The target is a carrier domain-containing protein from Gammaproteobacteria, and the sequence shown may be one domain of it: MNIATVVNSVIGELTDFEIDRITEQTLISDIHLVSLDYVSIQVALKKELGISIDVNKLPTANLNTIGEFYQFCREASV
The binder is a nanobody, numbered like the target by simple sequential count along the chain, and it started out as: QVQLQESGGGLVQAGGSLRLSCAASGNISSDTIMGWYRQAPGKEREFVAAIDGDGSTVYADSVKGRFTISRDNAKNTVYLQMNSLKPEDTAVYYCASFWFDYWGQGTQVTVSS

Co-folded model of the target and the binder:
Amino acid sequence: MNIATVVNSVIGELTDFEIDRITEQTLISDIHLVSLDYVSIQVALKKELGISIDVNKLPTANLNTIGEFYQFCREASV
Amino acid sequence: QVQLQESGGGLVQAGGSLRLSCAASGNISSDTIMGWYRQAPGKEREFVAAIDGDGSTVYADSVKGRFTISRDNAKNTVYLQMNSLKPEDTAVYYCASFWFDYWGQGTQVTVSS
């Protein structure tokens, strides 16, 4: 599994957003994630891929699209 | 600004229970996400549990079913009830607020076999 697959799976479980419509250009604001959903994504990434992201850095990361969020997660995986 | 103070740590035998408390002071909103992280010596900090203002919770897979996070908004306090403790739960436990990057000083939990 990869980062996008894990993230989109959590989105599909927690929101009404149709995950088949997600592209890297999809605006995060259109998905309507609440703050706790990011913690759920953090847990899923650690469980499935061993990746530890720091959700407290999200407000300063200036992320607009879901593709940018995937990259944030990739960079955290160093 | 927010100040966080953990308490309730200690030494306990495997299978035992402890209850941690985190008292928050300052201008904290009732909808602020509060949580617990832990760090064992030589290991990276690990997420444990979080609770939002509506009472919704998220747990790390390793503690699900054993730990319960709760909050008392009137007291600005978050609790972590830890049951069925295992030696691998040994760590310093930190209370944290999301989005503000505030951490307490930590409380040691040691689980002996």
No laboratory measurements went into what follows: the structures and the binding outcomes alike are computational predictions.

The first round tested Ile33→Leu, in CDR1 of the nanobody. Introduced into the starting design, it produced a predicted gain in binding to the target, so Leu33 became part of the working design. Ile33 had packed against Ser35 and Leu36 of the target, and Leu33 did the same. The two side chains are isomers, equally greasy and equal in size, differing only in where they branch. Elsewhere, the binder's Asp52 lost its packing against the target's Leu36. The contacts don't explain the gain; a slightly better fit of the leucine is possible, but only a guess.

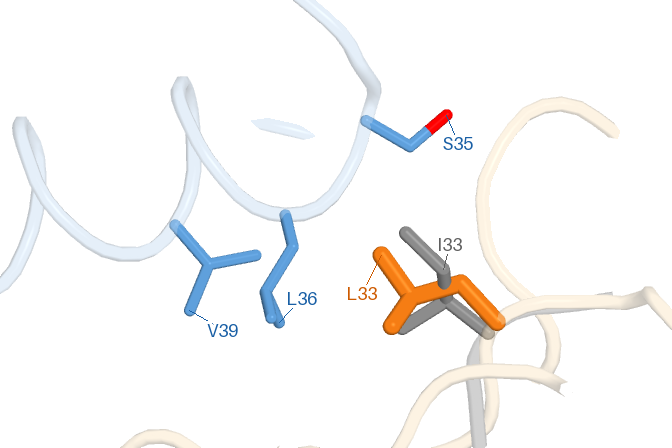
Ile33→Leu in close-up, with the old side chain in gray, the new one in orange and the target's Ser35, Leu36 and Val39 in blue. Dashes in these pictures mark polar contacts in a single prediction; a bond that most other predictions lack is treated as absent in the text.

The next round joined two substitutions, Ser56→Arg in CDR2 and Phe100→Met in CDR3. Predicted affinity for the Ser56→Arg + Phe100→Met variant went up, and both changes were carried forward. Ser56 had made only slight contact with the target's Leu36; Arg56, a much longer side chain, lightly touched Val34 as well. Position 100 had no lasting contact with the target before or after. Around them, the binder's Val58 gained packing on Ser40 of the target, while Phe47 lost its packing on Gln42. Arginine's longer reach may have helped, but the two substitutions were never tested apart, so neither can claim the credit.

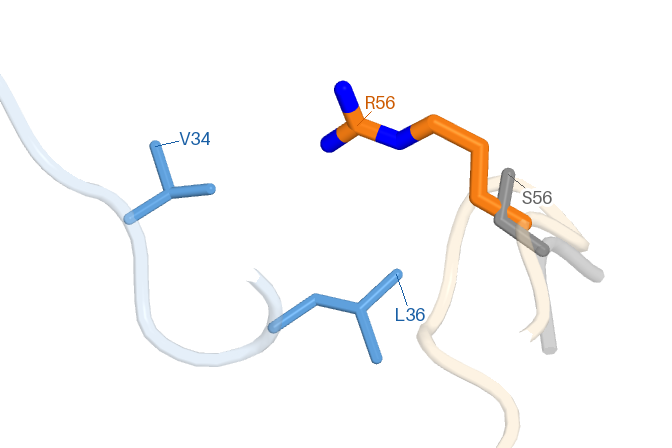
Ser56→Arg in close-up, with Val34 and Leu36 of the target.

Tyr59→Asp came next, at the end of CDR2. The variant's affinity was predicted to stay about level with the working design, which therefore kept Tyr59. The tyrosine had only grazed Val43 of the target, and the aspartate grazed it too. Swapping a large aromatic ring for a small, negatively charged side chain is a drastic change in chemistry. That it made so little difference suggests that this position sits at the margin of the interface and contributes little to it.

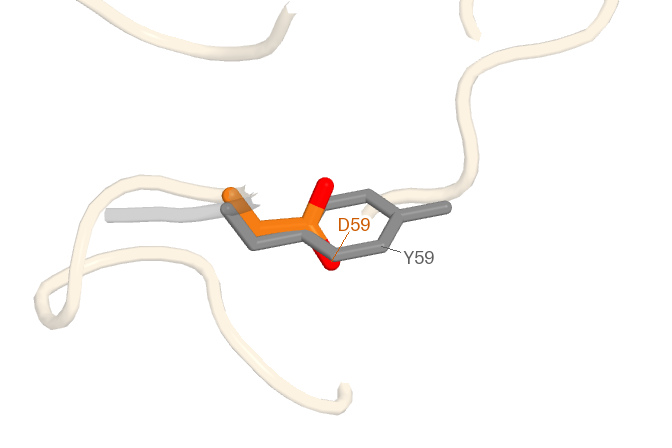
Tyr59→Asp in close-up, where no target residue lies close enough to be drawn.

Then came Ala50→Lys, in CDR2. So here's the deal with the Ala50→Lys variant: it was predicted to bind the target far worse, and Ala50 stayed. The alanine had rested lightly against Leu36 and Val39 of the target. With lysine there, the model could not settle on a reliable arrangement of the two proteins, so there are no new contacts to interpret. A likely reason is that a long, positively charged side chain is hard to accommodate where a tiny one had sat beside two greasy residues.

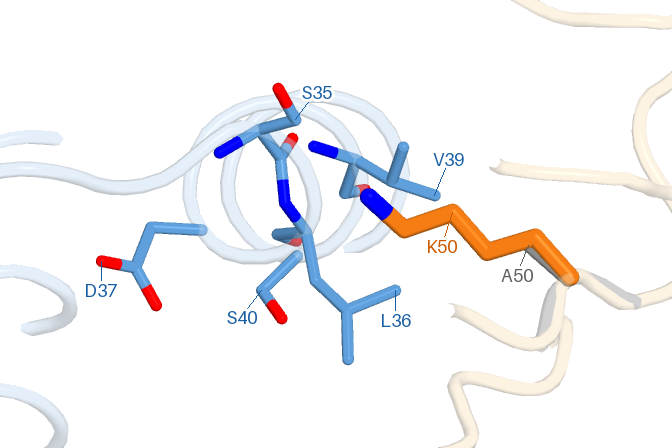
Ala50→Lys in close-up, the variant laid onto the earlier design's placement, with Ser35, Leu36, Asp37, Val39 and Ser40 of the target.

Position 56 in CDR2 was revisited with Arg56→Tyr. The substitution appeared detrimental to binding in the predictions, and Arg56 was retained. The arginine had touched the target's Val34 and Leu36 only lightly. On paper Tyr56 did more: its side chain hydrogen-bonded to the backbone of Lys46 and packed against Lys46 and Lys47. But the whole binder had settled differently on the target, so these contacts belong to another arrangement and can't simply be added to the old ones. The new contacts probably failed to repay what the shift cost.

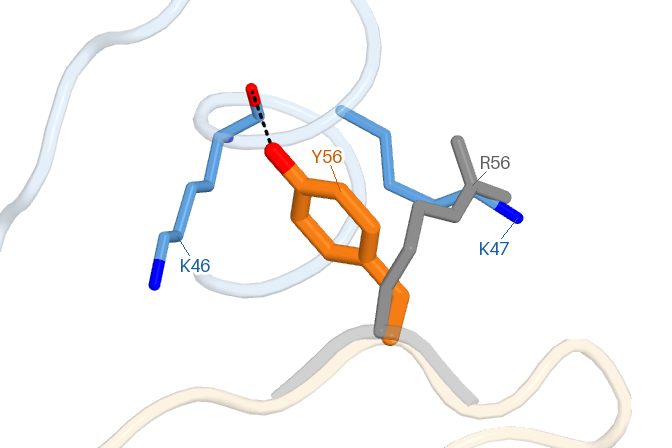
Arg56→Tyr in close-up, the old binder laid onto the new placement, with Lys46 and Lys47 of the target.

Val58→Pro put a different residue at a CDR2 position in the thick of the interface. Introduced into the working design, it produced a large predicted loss in binding to the target, and Val58 was kept. The valine had packed against Leu36, Val39, Ser40 and Val43 of the target, a mostly greasy patch. The proline variant gave no trustworthy arrangement to compare. Proline's ring stiffens the backbone, which may have disturbed the strand or loop that presents this side chain.

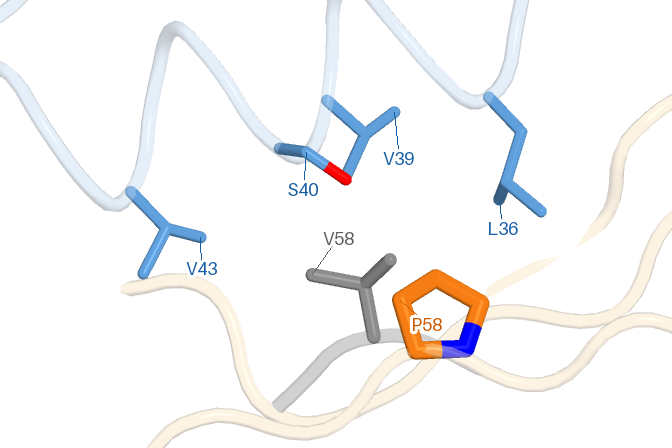
Val58→Pro in close-up, with Leu36, Val39, Ser40 and Val43 of the target.

The following round moved to CDR3 with Phe98→Leu. Predicted affinity for the Phe98→Leu variant went up, and Leu98 joined the working design. Phe98 had packed against Val39 and Val55 of the target. Leu98 touched those residues and Asn56 only lightly, so the contact at this position actually became weaker. Elsewhere, the binder's Phe47 regained its packing on the target's Gln42, and Asp52 again packed against Leu36. One reading is that the smaller side chain let its neighbors settle closer, making up for the lost aromatic ring.

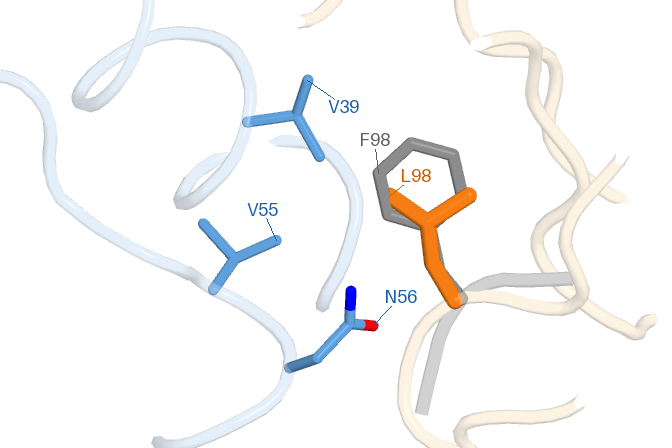
Phe98→Leu in close-up, with Val39, Val55 and Asn56 of the target.

Val58→His was the next substitution, back in CDR2. The variant's affinity was predicted to sink far below that of the working design, so Val58 remained. The valine was still packed against Leu36, Val39, Ser40 and Val43 of the target, whereas the histidine variant yielded no arrangement firm enough to read. Histidine is larger than valine and much more polar, and it probably sits poorly among so many greasy neighbors.

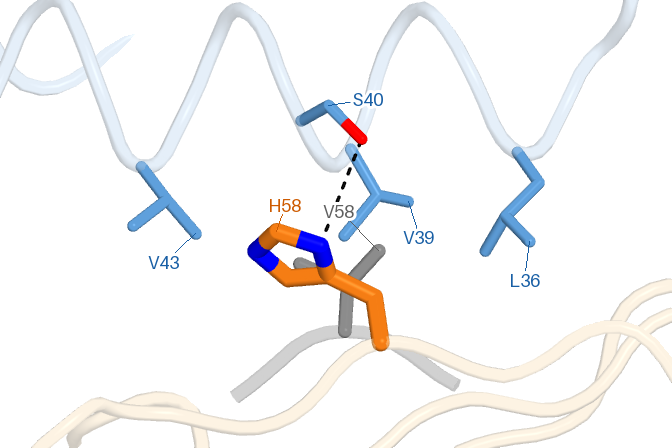
Val58→His in close-up, with Leu36, Val39, Ser40 and Val43 of the target.

Leu98→Ile then swapped one isomer for the other in CDR3. So here's the deal with the Leu98→Ile variant: it was predicted to bind the target about the same, and the working design kept Leu98. Both side chains lightly touched Val39, Val55 and Asn56 of the target. The two match in size and greasiness, so the likely lesson is that this spot accepts a mid-sized aliphatic side chain without caring much where it branches.

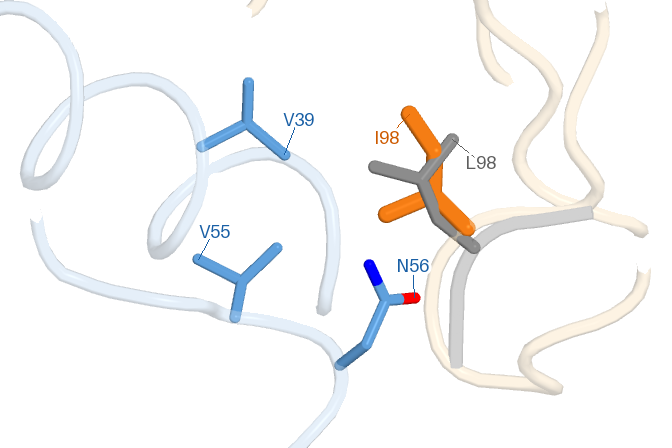
Leu98→Ile in close-up, with Val39, Val55 and Asn56 of the target.

Val58→Thr offered a subtler change in CDR2, since threonine has nearly the same shape as valine. It appeared strongly detrimental to binding in the predictions, and Val58 stayed in place. Thr58 kept its packing on the target's Val39 and gained a hydrogen bond to Ser40, but lost the valine's packing on Leu36 and Val43. The binder's Asp52 also let go of Leu36. Because the shapes are so alike, polarity is the likely culprit: a hydroxyl group suits this greasy patch badly, and one hydrogen bond did not make up for it.

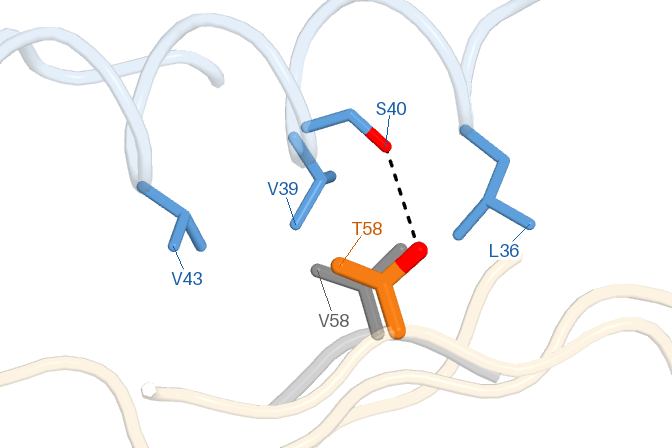
Val58→Thr in close-up, with Leu36, Val39, Ser40 and Val43 of the target.

Asp101→Lys reversed a charge near the end of CDR3. Introduced into the working design, it produced a predicted loss in binding to the target, and Asp101 was kept. The aspartate had brushed against Asn56 of the target, while the longer lysine packed against it properly. That local gain came with losses elsewhere, as the binder's Leu33 and Asp52 both stopped packing on the target's Leu36. The trade probably went the wrong way, with a better hold at the edge and a weaker one on a greasy residue.

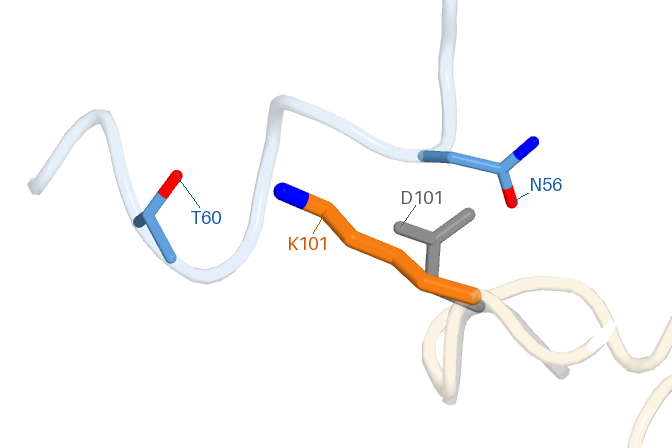
Asp101→Lys in close-up, with Asn56 and Thr60 of the target.

Ser97→Asp, at the start of CDR3, followed. Predicted affinity for the Ser97→Asp variant went down, and the working design held on to Ser97. The serine had lightly touched the target's Asn56; the aspartate had no lasting contact. The other changes were mixed. The binder's Tyr37 gained a hydrogen bond to Gln42, Ala50 packed on Val39 and Asp101 hydrogen-bonded to Asn56, yet Trp99 lost the hydrogen bond from its backbone to Asn56. That loss may matter, but the contacts alone don't settle why the design fared worse.

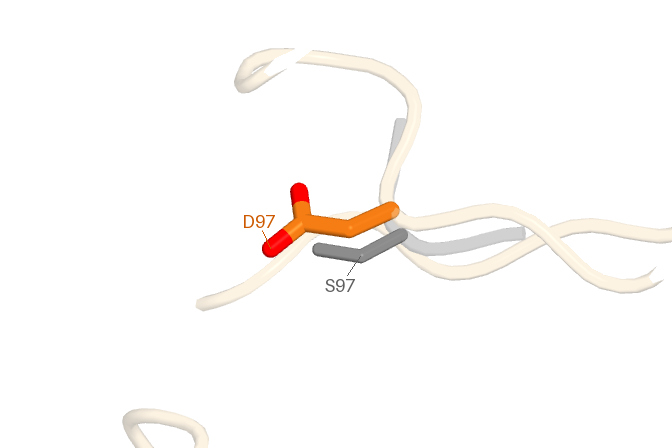
Ser97→Asp in close-up, where no target residue lies close enough to be drawn.

Trp99→Phe changed the large aromatic residue in the middle of CDR3. The variant's affinity was predicted to rise above that of the working design, and Phe99 was carried forward. Trp99 had packed against Ser35, Tyr38, Leu58 and Pro59 of the target, with its backbone hydrogen-bonded to Asn56. Phe99 kept all of that and also packed on Val55, although the binder's Asp52 lost its packing on Leu36. A smaller ring that is still aromatic and greasy probably fits this pocket more snugly.

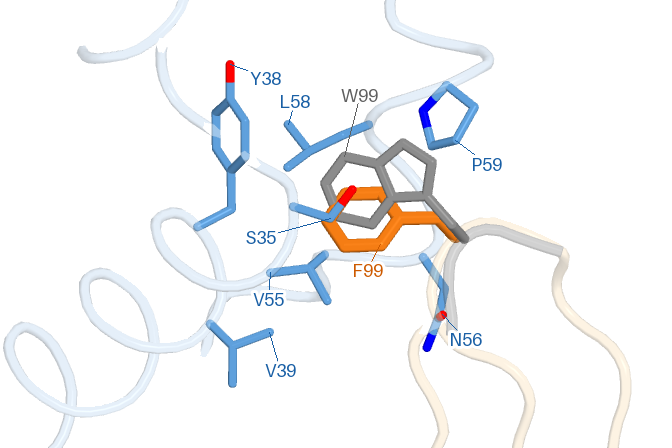
Trp99→Phe in close-up, with Ser35, Tyr38, Val39, Val55, Asn56, Leu58 and Pro59 of the target.

Phe99→Asn tried a polar side chain at the same CDR3 position. So here's the deal with the Phe99→Asn variant: it was predicted to bind the target far worse, and Phe99 stayed. Asn99 formed a hydrogen bond to the target's Ser35, and the backbone hydrogen bond to Asn56 survived. What vanished was the packing against Ser35, Tyr38, Val55, Leu58 and Pro59. The small, polar asparagine likely can't replace the greasy surface of an aromatic ring.

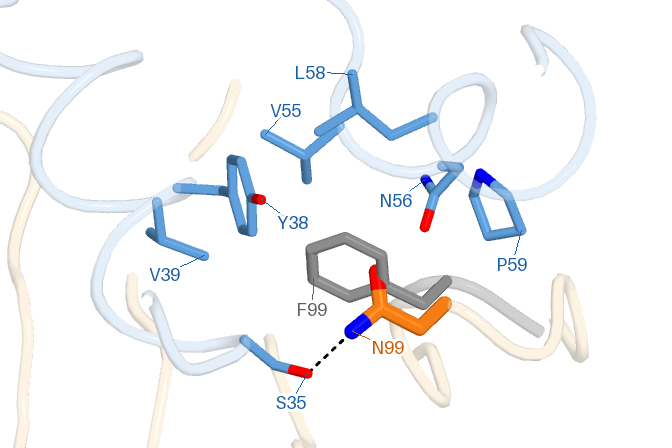
Phe99→Asn in close-up, with Ser35, Tyr38, Val39, Val55, Asn56, Leu58 and Pro59 of the target.

Asp52→Leu + Val58→Tyr paired two substitutions in CDR2. Together they appeared strongly detrimental to binding in the predictions, and the working design kept both original residues. Asp52 had only skimmed the target's Leu36, while Val58 had packed against Leu36, Val39 and Val43. The double variant gave no dependable arrangement. Tyrosine's bulk at position 58 is a plausible cause, but the pair was not separated, so the blame can't be assigned.

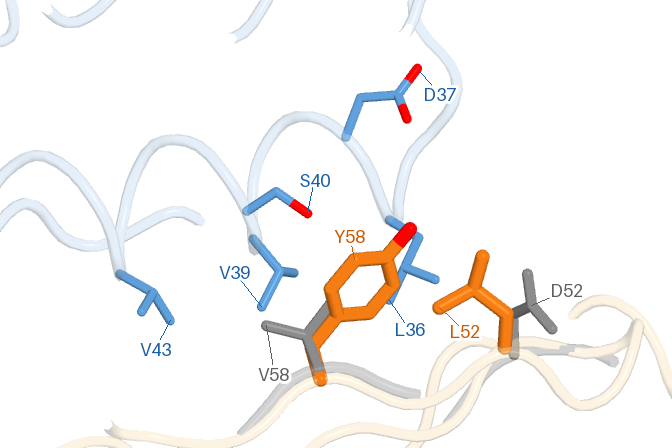
Asp52→Leu + Val58→Tyr in close-up, the variant laid onto the earlier design's placement, with Leu36, Asp37, Val39, Ser40 and Val43 of the target.

Arg56→Ile returned to CDR2 with a greasy side chain. Introduced into the working design, it produced a large predicted loss in binding to the target, so Arg56 was retained. In place of the arginine's light touches on Val34 and Leu36, Ile56 packed against Val43, Lys46 and Lys47 of the target. As with tyrosine here, the binder had shifted to a different placement. Losing the arginine's charge and length may have favored that shift, though the contacts can't prove it.

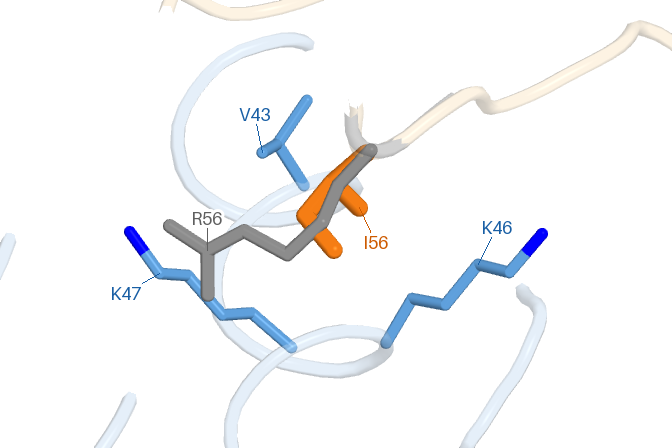
Arg56→Ile in close-up, the old binder laid onto the new placement, with Val43, Lys46 and Lys47 of the target.

Ala50→Ser made a very small change in CDR2, adding a single hydroxyl group. Predicted affinity for the Ala50→Ser variant went down, and Ala50 stayed. Both side chains rested lightly on Leu36 and Val39 of the target, so the listed contacts reveal no difference. The likeliest reason is the added polarity beside two greasy residues.

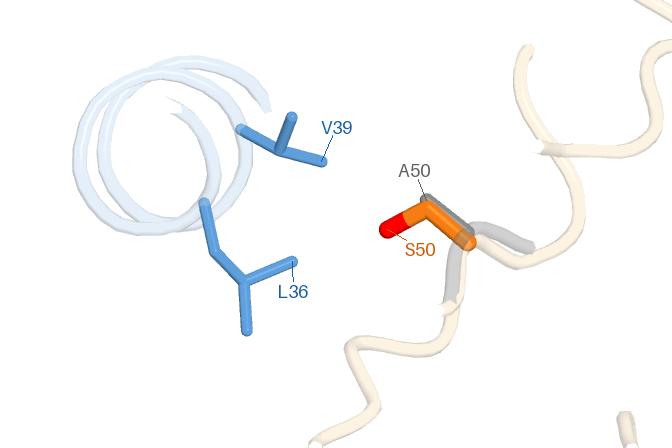
Ala50→Ser in close-up, with Leu36 and Val39 of the target.

The best design overall carries Leu33, Arg56, Leu98, Phe99 and Met100, and is predicted to bind far better than the starting nanobody: QVQLQESGGGLVQAGGSLRLSCAASGNISSDTLMGWYRQAPGKEREFVAAIDGDGRTVYADSVKGRFTISRDNAKNTVYLQMNSLKPEDTAVYYCASLFMDYWGQGTQVTVSS

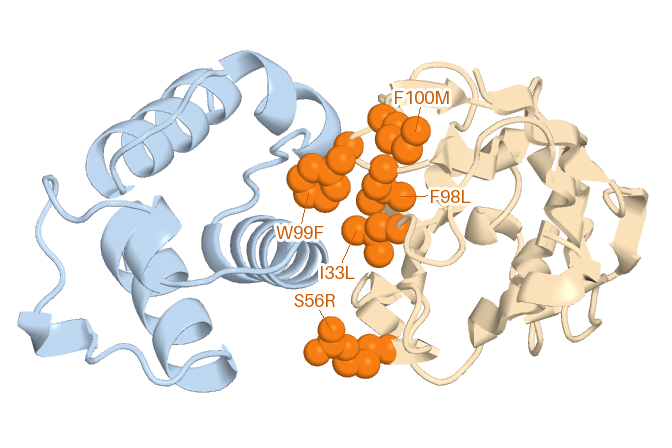
The whole final complex, with the target in pale blue, the binder in pale orange and the side chains that differ from the start as orange spheres.

What does this target want from a binder? The predictions favor a greasy core with charge kept to the edges. Position 58 is the strictest: valine packs on Leu36, Val39 and Val43 of the target, and proline, histidine and threonine were each predicted to be far worse. Tyrosine also failed there, though only alongside a second change. Position 99 needs an aromatic side chain for the pocket around Tyr38, Leu58 and Pro59, with phenylalanine favored over tryptophan and asparagine a poor substitute.

Position 33 suits a mid-sized aliphatic residue, leucine over isoleucine. Position 98 also favors an aliphatic one over phenylalanine, with leucine and isoleucine about equal. Position 50 should stay small and nonpolar: even serine was predicted to cost affinity, and lysine far more.

At position 56, arginine is favored over tyrosine and isoleucine, both of which came with a shifted placement. Its advantage over the original serine remains uncertain, because it arrived together with Met100. Ser97 and Asp101 are best left alone on this evidence, while position 59 seems tolerant. Phe47, which packs on Val39, Gln42 and Val43, and Asp61, which forms a salt bridge with the target's Lys47, were never varied; their contacts make them sensible to keep. Above all, the predictions warn against trading greasy packing in the core for a lone hydrogen bond, or for new contacts that move the whole binder.